The binder covers a surface of glutathione S-transferase from Hoeflea where loops meet helices. The loops offer an exposed phenylalanine and backbone groups available for hydrogen bonding, while an adjoining helical patch presents tyrosine, proline and tryptophan rings.

Target sequence: MTPAQTSAQVSLIGADYSVYSRIARIALNLKGVTFDFVPLDVFAADGPEKARLAGHPFGKIPILRHGKRVVFETLAIARYIDQAFEGPLLQPENPADRARMNQIVAIVDTQVYPVLVWGLHVPKSEGHNPEPGMIDKGGSILSVLDDLAGKPWLCGTQPSLADAYLAASMEYILDSAVGDLFPQHAPRLWNWWQHAQRSLHVS

Starting design, a helical minibinder of 71 residues: MPPFESEEEFERSFAEFEAEYRRWLKALGLSDEQIDESVERARRIYRRDPNAERRIRRRAFFLAEHLGRGV

All structures and binding effects described here are computed predictions, not experimental measurements.

## Trial 1: R57L

On helix 3, binder R57 hydrogen-bonds to the backbone of target F43 and rests against F43 and A45. True or false: R57L changes binding very little? False; predicted binding deteriorates sharply from the starting design.

The variant has no reliable placement on the target. Leucine cannot make a side-chain hydrogen bond, so an anchor has probably been lost.

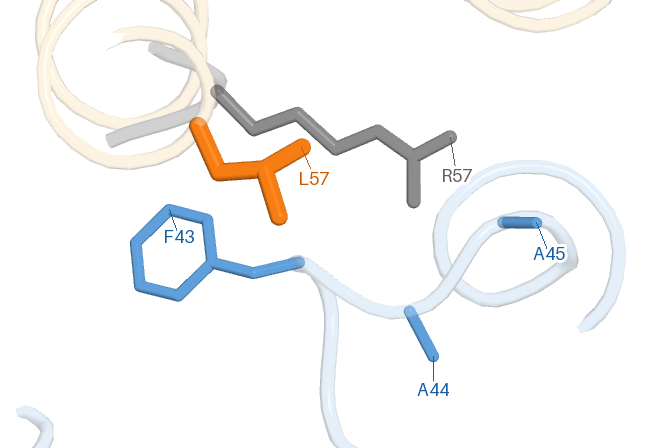
R57L laid onto the earlier pose, with the old side chain gray, the new one orange and target F43, A44 and A45 blue. Only one of the repeated predictions is pictured each time, with dashes for its possible hydrogen bonds; the discussion ignores those that don't recur across predictions.

## Trial 2: R57F

If R57F put an aromatic ring beside target F43 and A45, would the binder be stronger or weaker? Far weaker, according to the prediction.

Again, no dependable binding arrangement emerges. Neither leucine nor phenylalanine stands in for arginine, suggesting that nonpolar contact alone is insufficient here.

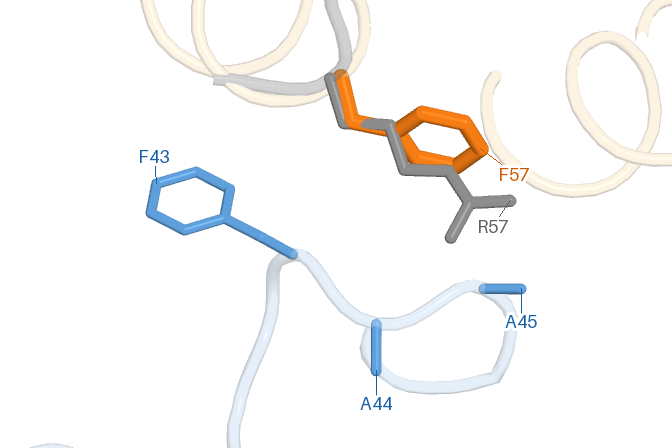
R57F with target F43, A44 and A45.

## Trial 3: F62I

Binder F62, on helix 3, lies against target P114 and W118. Does F62I leave affinity intact? No, predicted affinity drops steeply.

How this variant would dock is uncertain. Isoleucine is hydrophobic, but its short, branched shape probably cannot cover the target's rings as a flat phenyl group does.

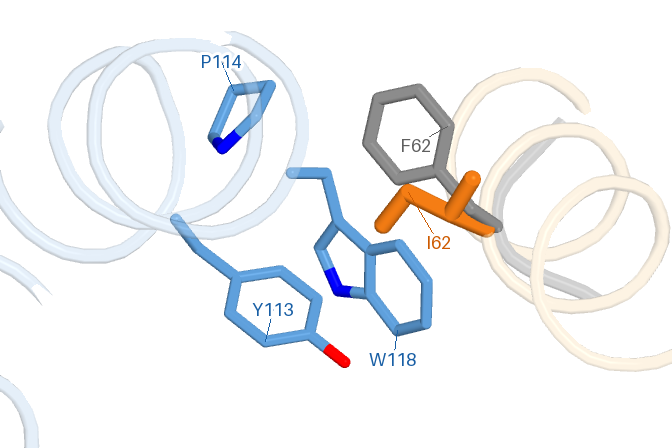
F62I with target Y113, P114 and W118.

## Trial 4: R59V/F62L

On helix 3, binder R59 only grazes target W118, while binder F62 presses on target P114 and W118. Where would you sort R59V/F62L: stronger binder, weaker binder or no change? A much weaker binder, as modelled.

No trustworthy pose results. Loss of the ring is a plausible cause, given F62I, though the valine may contribute.

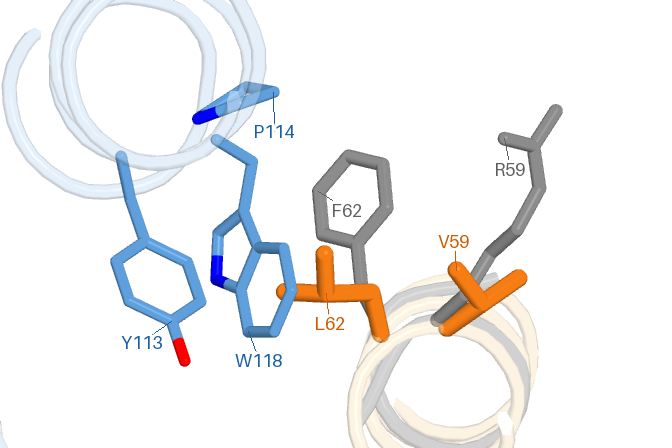
R59V/F62L laid onto the earlier pose, beside target Y113, P114 and W118.

## Trial 5: E20R/A27I

On helix 1, binder E20 contacts target A45, and binder A27 brushes target P48, E49, R52 and F58. Any binding benefit from E20R/A27I? None; the pair is a predicted liability.

The isoleucine settles against target P48 and E49, but the arginine finds no lasting partner, and binder W24 loses contact with target F43. The losses may outweigh the added packing, although neither substitution is tested alone.

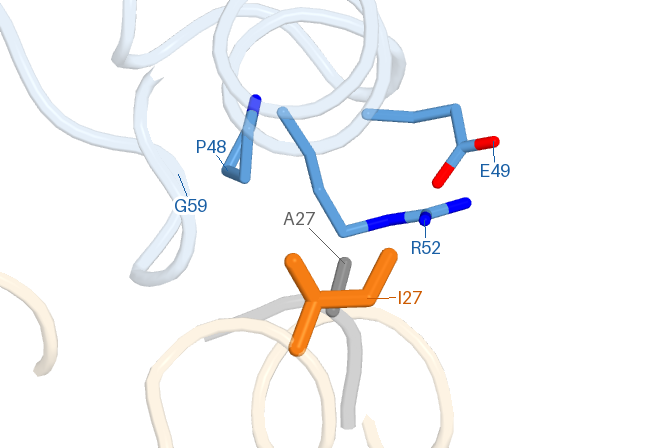
A27I with target P48, E49, R52 and G59.

## Trial 6: S38A/H66A

Binder S38, on helix 2, has no persistent target contact, whereas binder H66, on helix 3, leans on target Y113. Is it true that S38A/H66A hardly alters binding? No, computed binding deteriorates.

Neither alanine engages the target. Removing the histidine's ring contact is the simplest explanation, but an effect from helix 2 remains possible.

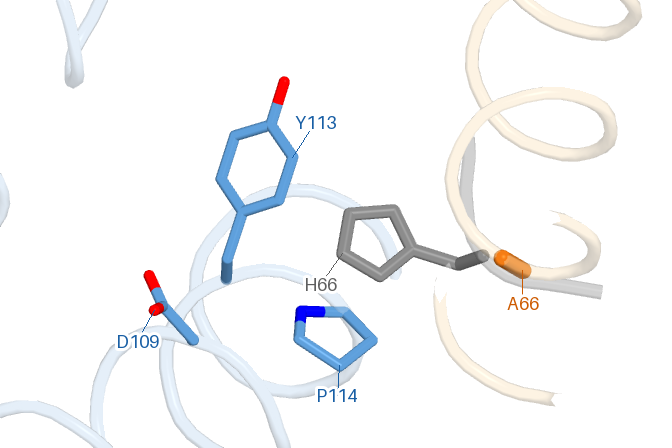
H66A with target D109, Y113 and P114.

## Trial 7: F62P

F62P replaces the binder ring that meets target P114 and W118. Would you call the result stronger or weaker? It is predicted to be far weaker.

The binder cannot be placed with confidence. Like isoleucine and leucine, proline lacks the aromatic face, and it may also distort helix 3.

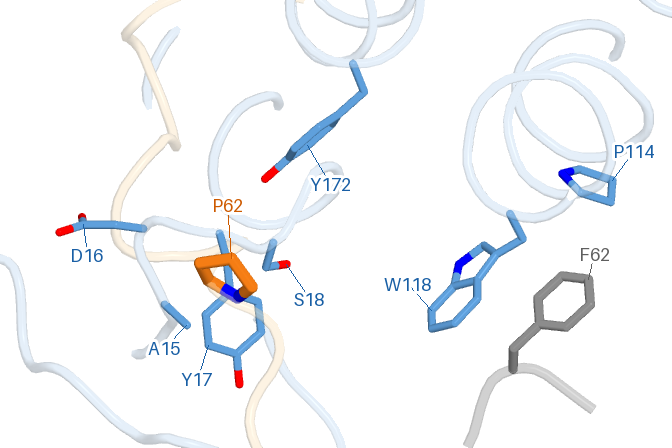
F62P laid onto the earlier pose, with target residues including Y17, P114 and W118.

## Trial 8: E65P

Binder E65, on helix 3, makes only glancing contact with target K60 and Y113. Does affinity stay intact with E65P? No, modelled affinity drops.

The proline holds no steady contact, and the binder shifts. Its R69, G70 and V71 now reach target Y20, I61 and F43, respectively, but its F61 leaves target V42 and K60, and its F62 leaves target P114. Proline probably disrupts the helix, trading central packing for less useful contacts at the tail.

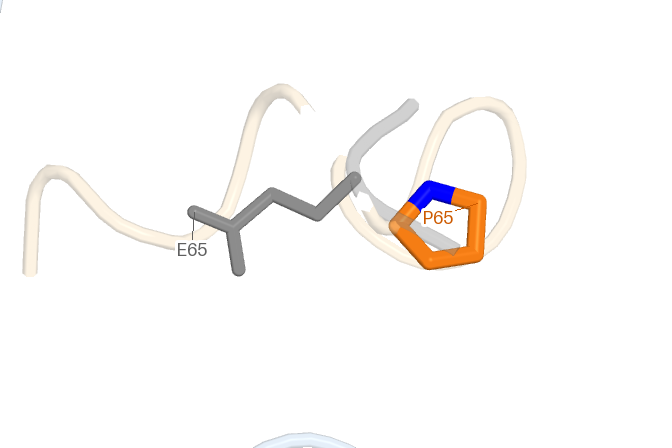
E65P with the old binder laid onto the new pose and no target residue near enough to draw.

## Trial 9: A64S

The starting design is still the running best, and its A64, on helix 3, has no regular partner on the target. Does A64S belong under stronger, weaker or unchanged? Stronger, by prediction, and it is carried forward.

The serine hydrogen-bonds to target K60 through both side chain and backbone, and binder L28 also gains contact with that lysine. A small hydroxyl seems well suited to engaging this polar neighbor without crowding it.

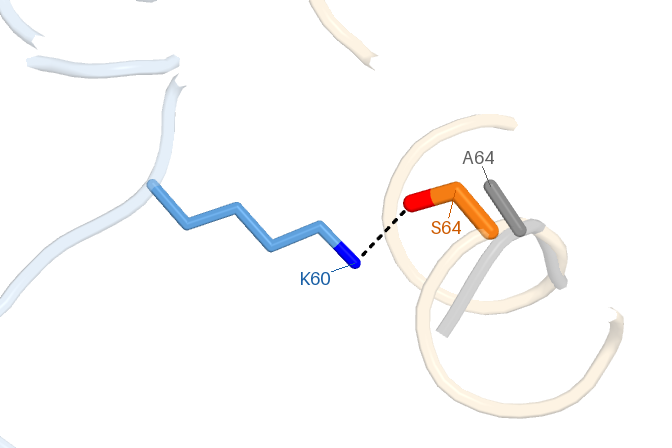
A64S with target K60.

## Trial 10: R54L/R57L

On helix 3, binder R54 forms a salt bridge with target D41 and touches F43. Binder R57 bonds to the target's F43 backbone and touches A45. Is anything gained from R54L/R57L? Nothing; the expected loss of binding is large.

Binder L54 still meets target F43, but binder L57 scarcely reaches it. Both polar links vanish, the pose shifts, and binder E20 and E65 lose interactions too. This fits an anchoring role for R57, while leaving the separate cost of R54L unknown.

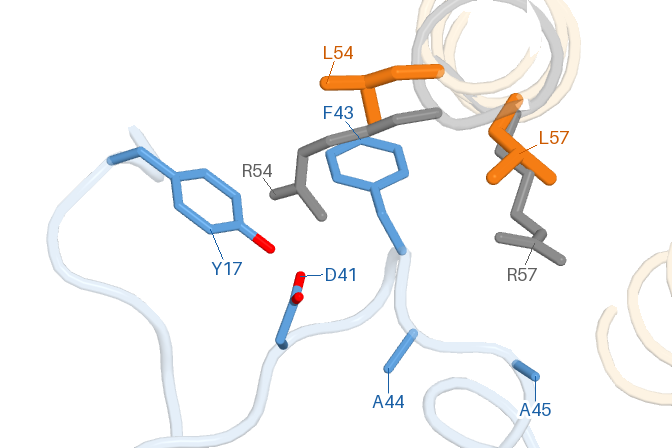
R54L/R57L with target Y17, D41, F43, A44 and A45.

## Trial 11: F61Y/E65K

On helix 3, binder F61 nestles among target V42, F43 and K60. In the running best, binder E65 touches target Y113 and forms a salt bridge with K60. True or false: F61Y/E65K changes binding very little? True; predicted binding is about the same, and the pair is not kept.

The tyrosine preserves the ring's contacts and adds a hydrogen bond to the backbone of target I61. The new lysine meets target Y20 and Y113 but gives up the salt bridge. A gain and a loss may be cancelling.

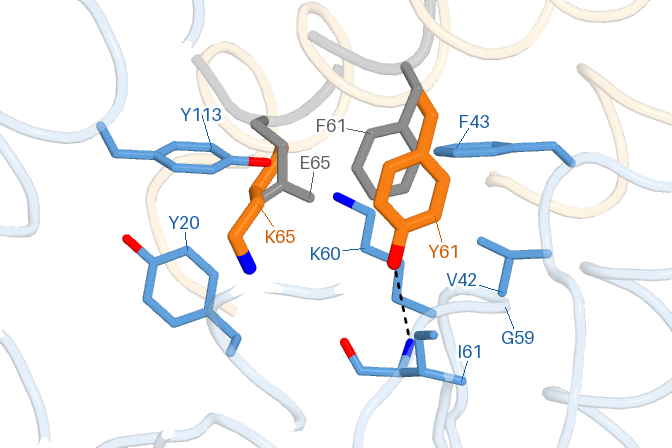
F61Y/E65K with target residues including Y20, K60, I61 and Y113.

## Trial 12: R41Y

Binder R41, on helix 2, makes no sustained contact with the target. Would R41Y give a stronger or weaker binder? Weaker, in the prediction.

The tyrosine does not engage the target either, so the contacts do not explain this result.

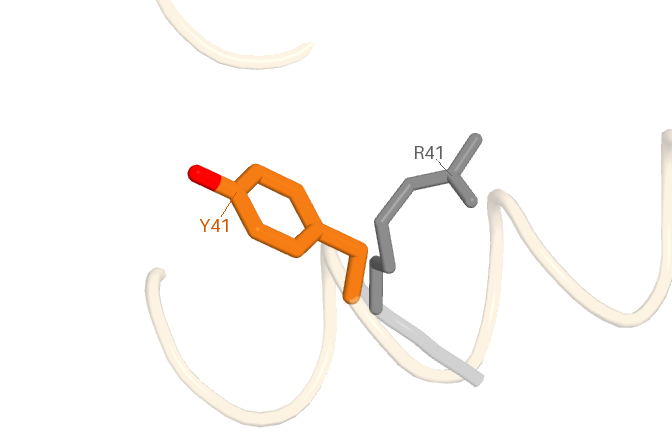
R41Y, with no target residue close enough to draw.

## Trial 13: F61Y

Binder F61 still sits against target V42, F43 and K60. Does F61Y alone leave affinity where it was? No, predicted affinity increases, and F61Y joins A64S in the running best.

The ring keeps its neighbors, and the hydrogen bond to the target's I61 backbone appears again, probably driving the gain. Binder F62 and E65 form new interactions with target Y113, although E65 loses its salt bridge. The comparison with trial 11 suggests that E65K offset the benefit, perhaps by placing a positive charge near target K60 or forfeiting a hydrogen bond to Y113.

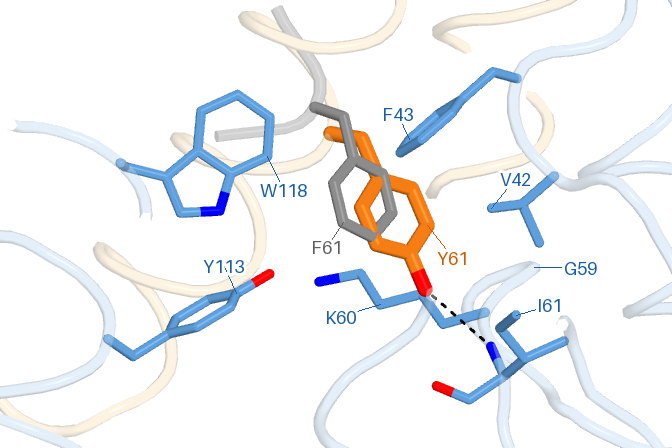
F61Y with target residues including V42, F43, K60 and I61.

## Trial 14: W24Y/L28I

On helix 1, binder W24 hydrogen-bonds to the backbone of target V42 and A44 and covers A45 and P48. Binder L28 touches target P48, G59 and K60. Which bin fits W24Y/L28I: stronger, weaker or no change? Stronger, as computed, and both substitutions are kept.

The tyrosine retains the bond to target V42 and the contacts with A45 and P48, while the isoleucine stays against target P48 and K60. Binder R57 gains contact with target A44. The new pair may fit the loop more comfortably, but neither substitution can be credited alone.

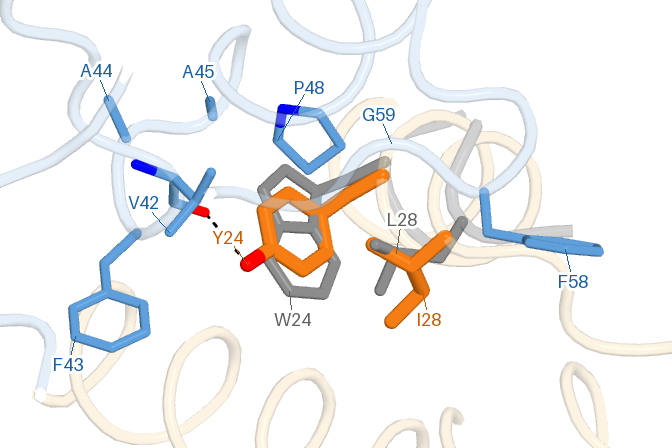
W24Y/L28I with target residues including V42, A44, A45 and P48.

## Trial 15: Y24E

Binder Y24 now bonds to the target's V42 backbone and lies over A45 and P48. Does Y24E bring any benefit? None; it is a severe predicted liability.

No convincing pose remains. Glutamate lacks both the ring and the hydrogen-bond donor shared by tryptophan and tyrosine, and its charge is probably costly to bury here.

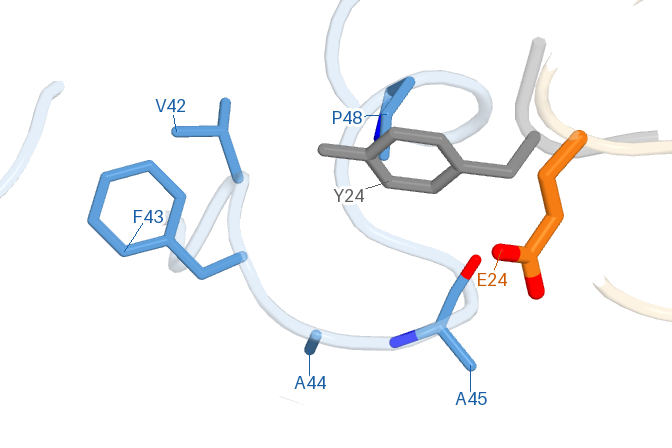
Y24E with target V42, F43, A44, A45 and P48.

## What this target wants

The overall best design comes from trial 14 and carries W24Y/L28I/F61Y/A64S. It is predicted to bind far better than the start, with a confidently modelled interface.

Final sequence: MPPFESEEEFERSFAEFEAEYRRYLKAIGLSDEQIDESVERARRIYRRDPNAERRIRRRAYFLSEHLGRGV

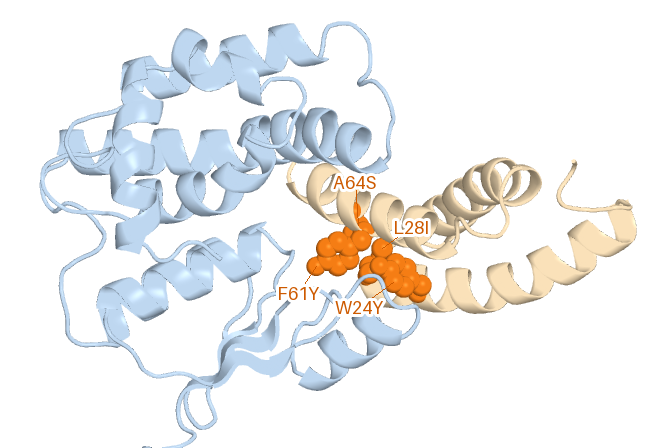
The final complex, with the target pale blue, the binder pale orange and side chains that differ from the start as orange spheres.

The predictions favor a binder that combines aromatic packing with hydrogen bonds to the target's loops. Helix 3 carries most of the interface: arginine at 57 for the target's F43 backbone, tyrosine at 61 for its I61 backbone, phenylalanine at 62 for its P114 and W118, and serine at 64 for its K60. Binder R54 and R58 add salt bridges to target D41 and E126, though their individual value is untested. On helix 1, the favored pairing is an aromatic hydrogen-bond donor at 24 with a branched hydrophobic residue at 28, both against target P48.

In the binder, the predictions argue against nonpolar replacements at 57, loss of the ring at 62, glutamate at 24, lysine at 65 and proline within helix 3. Positions outside the interface, such as 41, also deserve caution.